# Mutating a nanobody against a probable Fe(2+)-trafficking protein

The target is a probable Fe(2+)-trafficking protein from Gammaproteobacteria, possibly a single domain of it.

Target sequence: MSKIFCKKYQTELDALNIAPVPGEKGQYIKDNYSAKAWSDWLDLQTMLINENQLDLSNKENRKWLNDQMEKYLNNSDYQKPSGYIPQ

The binder is a 124-residue nanobody, numbered sequentially rather than by an antibody scheme.

Starting sequence: QVQLVESGGGSVQAGGSLRLSCAASGSISSFKTMAWFRQAPGKGREGVAVIFKGDTDYDAVKGRFTISQDNAKNTLYLQMNSLKPEDTAMYYCAASPKFLLGLFTPAGQKEWYWGQGTQVTVSS

Predicted complex (target, then binder):
């Protein structure tokens, strides 16, 4: 498992083995964020889905989650569900 | 038990087009996420396009490739236009009963049912 400088956590951490989403966005995430940052996002995503009772068949809810992902990775104003403890 | 079988691969000159098909043994409408992946020799497998249940006019993740499905024919498609030599790879169909908003995680590879793949070769 190779190491990468993770822009989210500003330290060297294990890299992702593959791009987590298709296309240039996925390659950008793979090149700039650690496996830990992505795994932590998926945990946060699950909490956001549950707290907001998001119907994932609804395209606008998936778009909203994608926007939260971008904010999370960039350390911007993303929604923090009840009980969430940022790492 | 789910079986996915890809077809439509082959050799084509750069600039050409191909349409890949993925036939499912079970009802394709029961899957919440379907995707195409590819793997070039010596490289890791990468996601190419994804479609979620409920999408009727699917947005392409890449401008040259369009994913779609036909529930009546129980088939997932990948339309590949303006092909380039770097698109040469084994292409895999994948399906999941869950909405997978990230295509891979350390825990997530077993979330997919995988086809055996179809080879696409693009020559200059």
């Amino acid at each position: 498992m190779s190491k990468i400088f993770c822009k989210k956590y500003q330290t060297e951490l294990d890299a992702l083995n593959i791009a987590p989403v298709p296309g240039e966005k996925g390659q950008y995430i793979k090149d700039n964020y650690s496996a830990k940052a992505w795994s932590d996002w998926l945990d946060l995503q699950t909490m956001l889905i549950n707290e907001n009772q998001l119907d994932l068949s609804n395209k606008e809810n998936r778009k909203w989650l994608n926007d939260q992902m971008e904010k999370y990775l960039n350390n911007s104003d993303y929604q923090k569900p009840s009980g969430y403890i940022p790492q | 038990q789910v079986q996915l079988v890809e077809s439509g691969g082959g050799s084509v000159q750069a600039g050409g087009s191909l349409r890949l098909s993925c036939a499912a043994s079970g009802s394709i409408s029961s899957f919440k996420t379907m995707a195409w992946f590819r793997q070039a020799p010596g490289k890791g497998r990468e996601g190419v396009a994804v479609i979620f249940k409920g999408d009727t006019d699917y947005d392409a993740v890449k401008g040259r490739f369009t994913i779609s499905q036909d529930n009546a024919k129980n088939t997932l498609y990948l339309q590949m236009n303006s092909l380039k030599p770097e698109d040469t790879a084994m292409y895999y169909c994948a399906a999941s009963p869950k909405f997978l908003l990230g295509l891979f995680t350390p825990a997530g590879q077993k979330e997919w049912y995988w086809g055996q793949g179809t080879q696409v070769t693009v020559s200059s």

The site on the target combines a loop from Leu16 to Pro22, another from Asp55 to Ser57, and the helical residues Trp38, Leu42, Gln45, Lys59, Arg62 and Leu65. The nanobody approaches it with its CDR2 and CDR3 loops.

All structures and binding effects here are predicted, not measured. Each design adds mutations to the parent sequence, meaning the best binder so far, and is compared with it.

## F52L

Binder Phe52, in CDR2, rests against target Arg62. What happens if it becomes leucine?

The mutation is computed to be strongly unfavorable. No reliable pose emerges, so new contacts cannot be described. An aromatic face may suit arginine's flat, charged end better than a branched aliphatic group does.

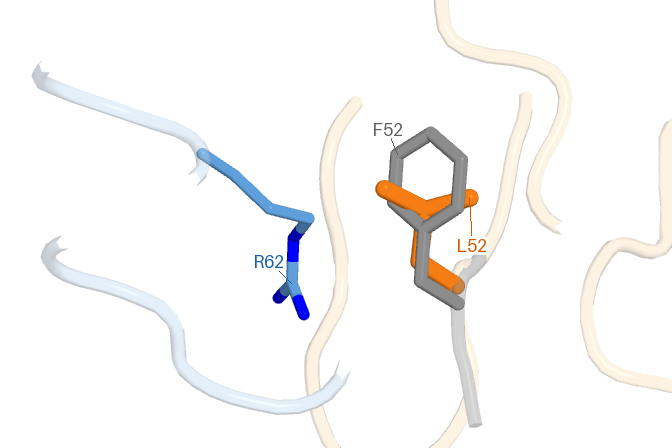
F52L near target Arg62, with the old side chain gray, the new one orange and target residues blue. Here and below, any dashes link polar atoms that lie close in one sampled model; the discussion ignores those that don't recur across predictions.

## F52W and G102D

Binder Phe52 contacts target Arg62, while Gly102 in CDR3 grazes target Pro20, Val21 and Trp38. How do tryptophan and aspartate fare in their places?

Together they are computed to be unfavorable. Trp52 still meets Arg62, and Asp102 lies against target Leu42. A carboxylate may be costly in such nonpolar surroundings, though either mutation could be responsible.

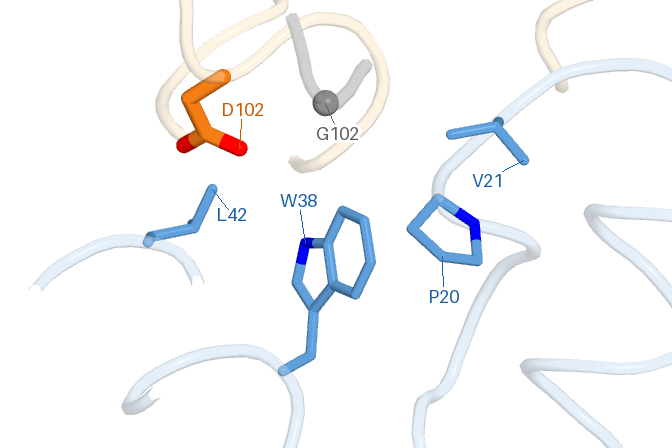
G102D with target Pro20, Val21, Trp38 and Leu42.

## F99L

In CDR3, Phe99 leans on target Leu56 and Ser57. What does leucine do here?

This design is computed to be strongly unfavorable, and its placement on the target becomes uncertain. Leucine is also hydrophobic, so the ring's size or flatness probably matters.

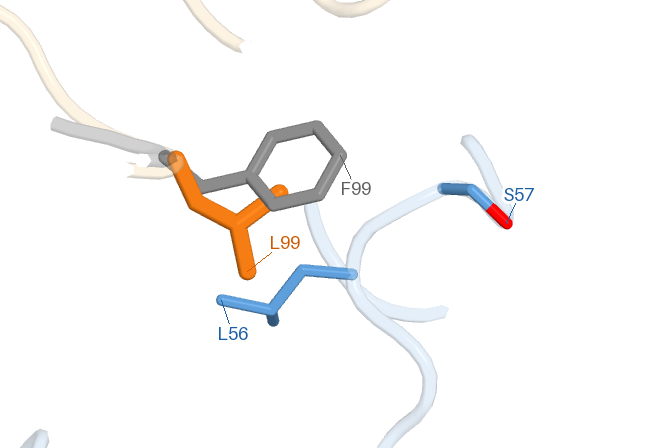
F99L, laid onto the earlier design's pose, with target Leu56 and Ser57.

## E111L

Glu111, in CDR3, has no lasting contact with the target. What follows from making it leucine?

The change is computed to be strongly favorable, and E111L enters the parent sequence. Leu111 makes no lasting contact either, but hydrogen bonds appear from the binder's Leu101 backbone to target Gln45, and between the backbones of binder Phe104 and target Pro20. The effect seems indirect, perhaps through the shape of CDR3.

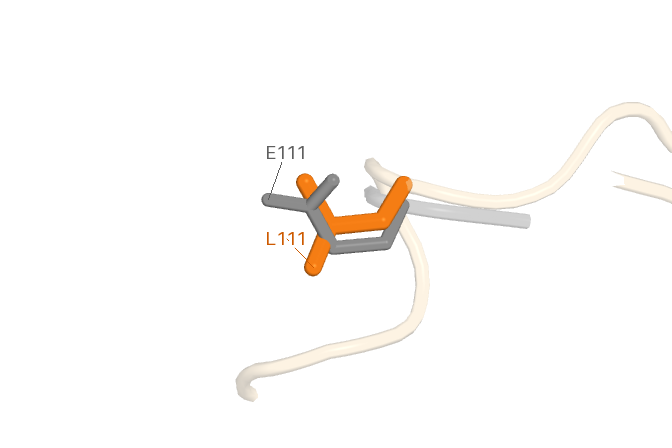
E111L, with no target residue close enough to draw.

## F104W

Besides its backbone bond, binder Phe104 nestles against target Pro20, Val21 and Pro22. What is the effect of a larger ring?

Tryptophan is computed to be strongly unfavorable. It contacts target Ile18 instead, and the bond to Pro20 goes, as do those from the backbones of binder Leu101 and Gly102 to target Gln45 and Trp38. It probably fits the original niche poorly and displaces the loop.

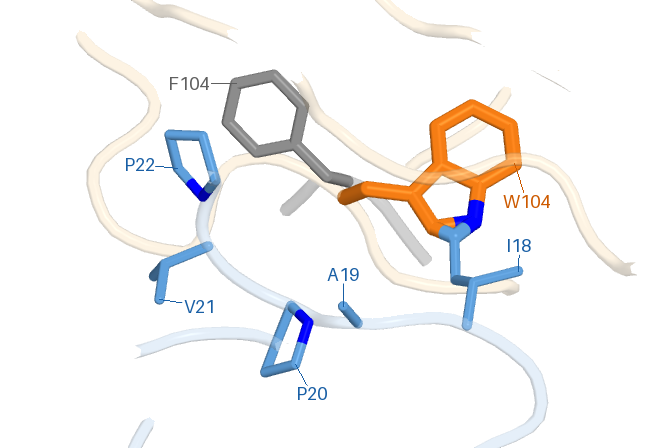
F104W beside target residues Ile18 to Pro22.

## F52Y and P106E

Binder Phe52 sits against target Arg62, and Pro106, in CDR3, against target Ile18. What do tyrosine and glutamate bring?

The pair is computed to be favorable, and both mutations are carried forward. Tyr52 keeps the Arg62 contact and Glu106 hydrogen-bonds to target Asn17, although binder Val50 leaves target Pro22. The new bond may help, but this design cannot divide the credit.

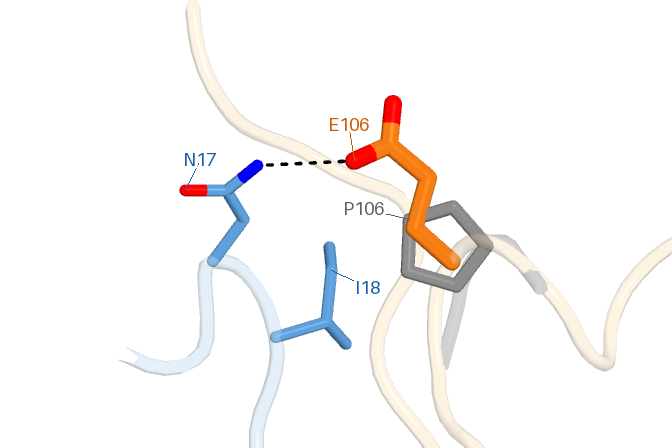
P106E with target Asn17 and Ile18.

## D57N and G102T

Binder Asp57, in CDR2, forms a salt bridge with target Lys59, and the Gly102 backbone bonds to target Trp38. How does the binder respond to asparagine and threonine?

The combination is computed to be strongly unfavorable. Uncharged Asn57 loses the bridge, while Thr102 presses on target Pro20 and Trp38 without the hydrogen bond. Binder Leu103 takes over Phe104's bond to Pro20, and the bond to target Gln45 disappears. This slippage suggests little room at position 102, though the lost charge may also count.

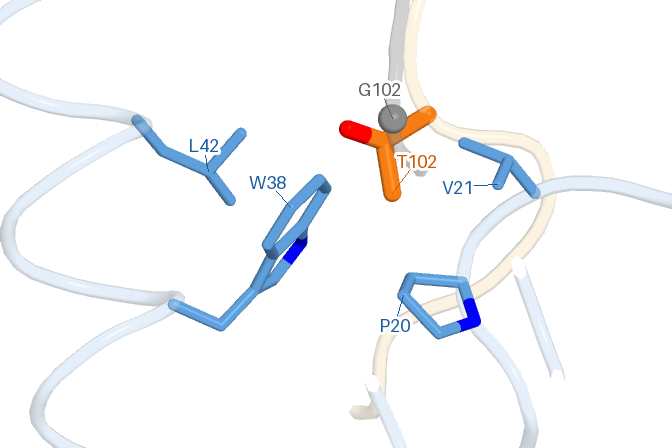
G102T among target Pro20, Val21, Trp38 and Leu42.

## Y52W and T105Y

Binder Tyr52 touches target Arg62, and Thr105, in CDR3, touches target Pro20. What comes of enlarging both?

The result is computed to be strongly unfavorable. Trp52 stays on Arg62, which binder Asp55 and Leu101 now touch too, and Tyr105 reaches target Trp38 and Leu42. The extra bulk may distort the fit, but neither mutation is tested alone.

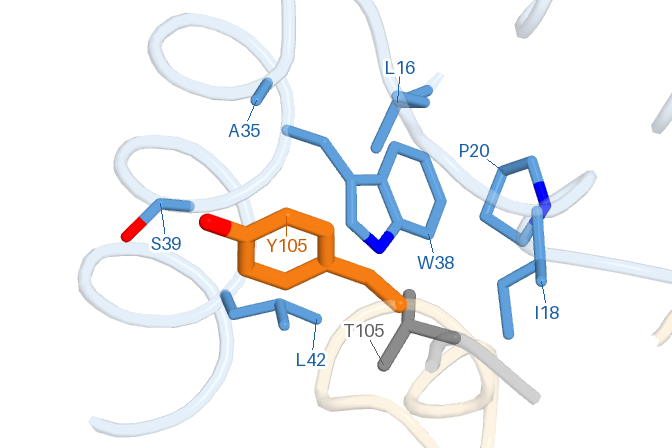
T105Y with nearby target residues including Pro20, Trp38 and Leu42.

## F104I

Binder Phe104 covers target Pro20 to Pro22 and bonds to the Pro20 backbone. How does a smaller, branched isoleucine compare?

It is computed to be strongly unfavorable. Ile104 only skims target Ile18, Pro20 and Trp38, binder Leu103 takes over the Pro20 bond, and the bonds to target Gln45 and Trp38 vanish. With larger and smaller replacements both faring poorly, this spot appears to select for phenylalanine's shape.

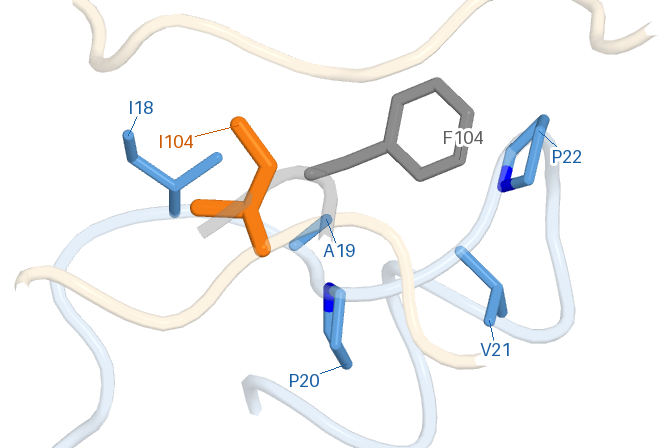
F104I beside target residues Ile18 to Pro22.

## A107E

Ala107, in CDR3, has no persistent target contact. What does a negative charge do here?

Glutamate is computed to be favorable, so A107E joins the parent sequence. It has no persistent partner either, and the salt bridge from binder Asp57 to target Lys59 is lost. The contacts do not explain the gain, but they suggest that this bridge is dispensable.

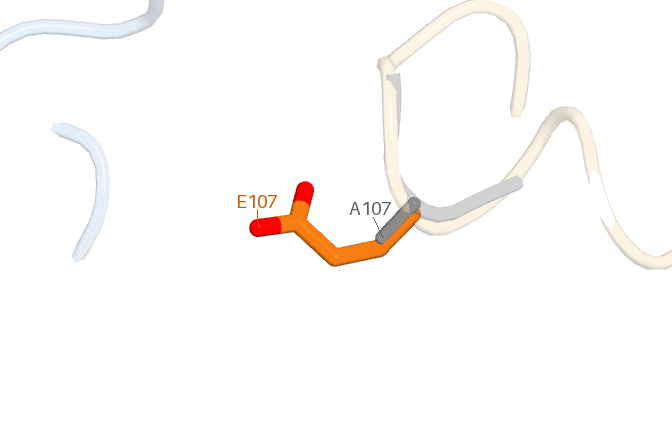
A107E, with no target residue within drawing range.

## Y52F and G54S

In CDR2, Tyr52 lies on target Arg62, and Gly54 brushes target Ser57 and Arg62. What if the first loses a hydroxyl and the second becomes serine?

The exchange is computed to be neutral, and the parent sequence stands. Phe52 retains the Arg62 contact, and Ser54 just reaches Ser57. Unless the two effects cancel, the ring matters more than its hydroxyl.

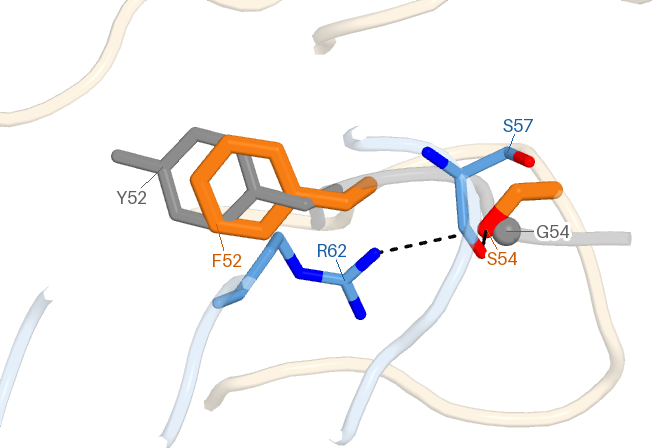
Y52F and G54S with target Ser57 and Arg62.

## E106Y

In the current parent sequence, Glu106 only lightly touches target Asn17 and Ile18. How does tyrosine do instead?

The mutation is computed to be unfavorable. Tyr106 merely grazes Ile18, and binder Leu103 loses its contact with target Leu42. A ring seems to find little to cover at this edge, where glutamate may be easier to accommodate.

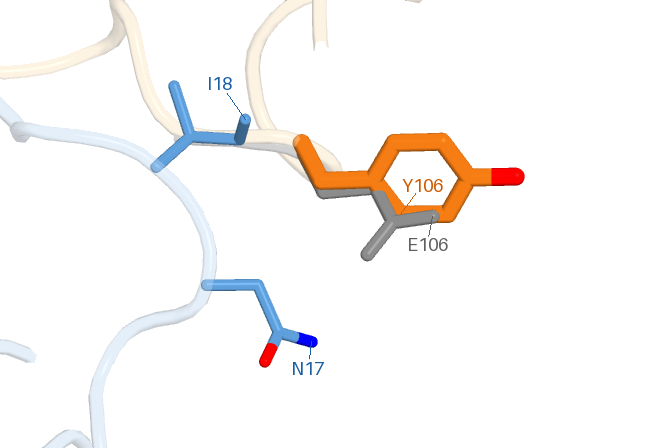
E106Y next to target Asn17 and Ile18.

## V50Q and L101W

Val50, in CDR2, again touches target Pro22, while Leu101 lies against target Gln45 and Leu56 and bonds to Gln45 through its backbone. What happens with glutamine and tryptophan, respectively?

These mutations are computed to be strongly unfavorable. Gln50 has no regular partner, and Trp101 contacts Gln45 and target Arg62, giving up Leu56 and the hydrogen bond. Polarity at 50, bulk at 101 or both could be the cause.

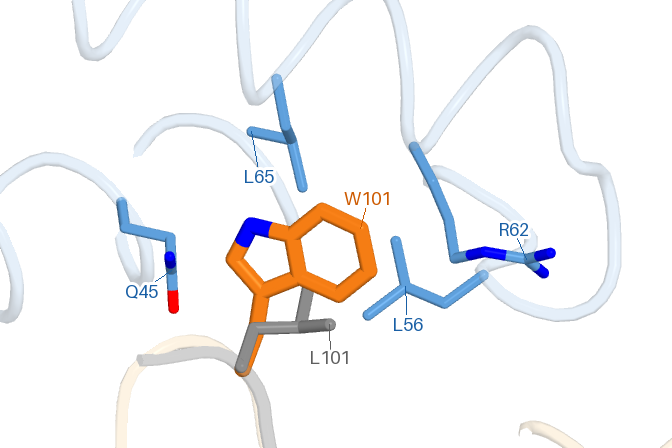
L101W with target Gln45, Leu56, Arg62 and Leu65.

## L101M

Binder Leu101 has the same partners, target Gln45 and Leu56. What does methionine change?

The substitution is computed to be neutral and is not kept. Met101 preserves the backbone bond to Gln45 while settling against target Arg62 and Leu65. Its flexible side chain probably finds alternative packing without disturbing the backbone.

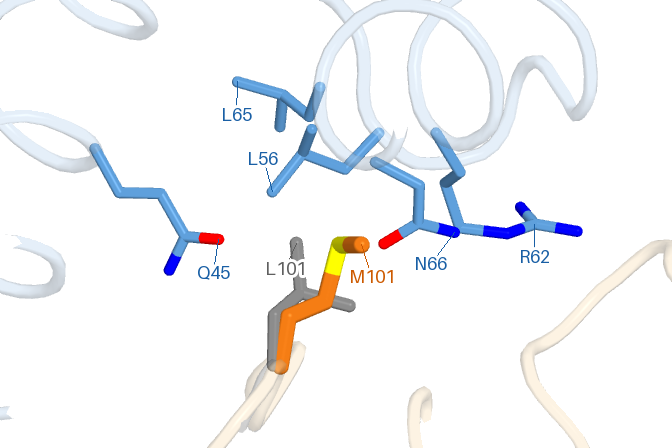
L101M among target Gln45, Leu56, Arg62, Leu65 and Asn66.

## D55Y

The binder's Asp55, in CDR2, sits near the target's own Asp55, a like charge, and shares a backbone hydrogen bond with target Ser57. What is the effect of tyrosine?

This design is computed to be neutral, leaving the parent sequence unchanged. Tyr55 brushes target Arg62, binder Tyr58 meets target Val21, and binder Leu103 leaves target Leu42. Any relief from charge repulsion may be offset by losing the backbone bond.

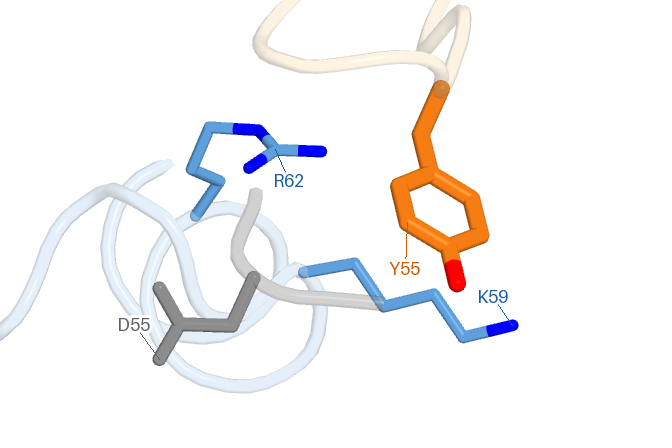
D55Y with target Lys59 and Arg62, the old binder laid onto the new pose.

## Y52I and E106P

Binder Tyr52 rests on target Arg62, and Glu106 skims target Asn17 and Ile18. How do isoleucine and the original proline perform?

The two are computed to be unfavorable together. Ile52 still contacts Arg62, and Pro106 returns to Ile18. Losing the ring, the glutamate or both may account for the decline.

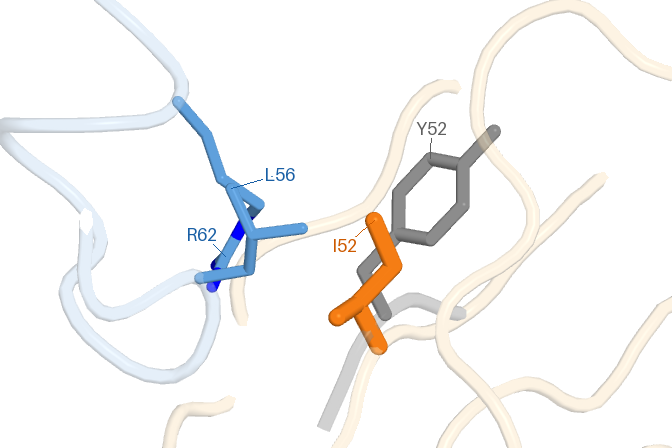
Y52I with target Leu56 and Arg62.

## The resulting binder

The best design carries F52Y, P106E, A107E and E111L. Relative to the start it is computed to be strongly favorable, with a confidently predicted interface.

Final sequence: QVQLVESGGGSVQAGGSLRLSCAASGSISSFKTMAWFRQAPGKGREGVAVIYKGDTDYDAVKGRFTISQDNAKNTLYLQMNSLKPEDTAMYYCAASPKFLLGLFTEEGQKLWYWGQGTQVTVSS

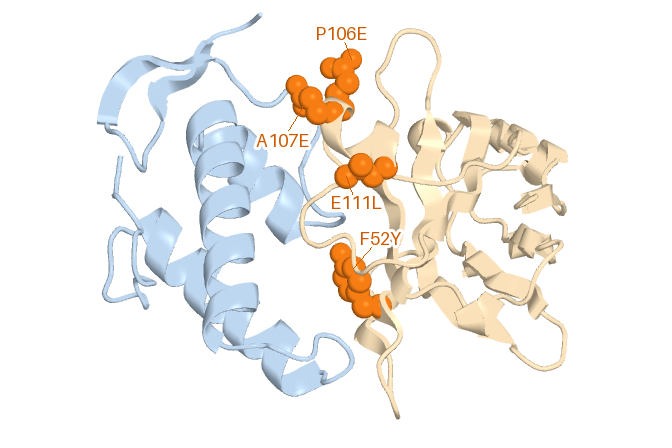
The whole final complex, with the target pale blue, the binder pale orange and side chains that differ from the start as orange spheres.

## What this target wants

The predictions favor a closely fitted CDR3. Phe99 covers target Leu56, Ser57 and Arg62, Phe104 covers target Pro20 to Pro22, and Leu103 and Thr105 touch target Leu42 and Pro20, respectively. Position 101 accepts leucine or methionine, and glycine looks safest at 102. Backbone hydrogen bonds from binder positions 101, 102 and 104 to target Gln45, Trp38 and Pro20 appear to anchor the loop.

In CDR2, the predictions favor tyrosine or phenylalanine at 52 against target Arg62, which also forms a salt bridge with binder Asp59. Val50 provides a nonpolar partner for target Pro22, while position 55 looks more tolerant. At or beyond the edge of the interface, glutamates at 106 and 107 and leucine at 111 are favored despite little direct contact.

The computed results argue against leucine at 52 or 99, tryptophan or isoleucine at 104, and tyrosine at 106. They also caution against added bulk at 102 or 105, tryptophan at 52 or 101, isoleucine at 52 and glutamine at 50, although those mutations appear only in pairs.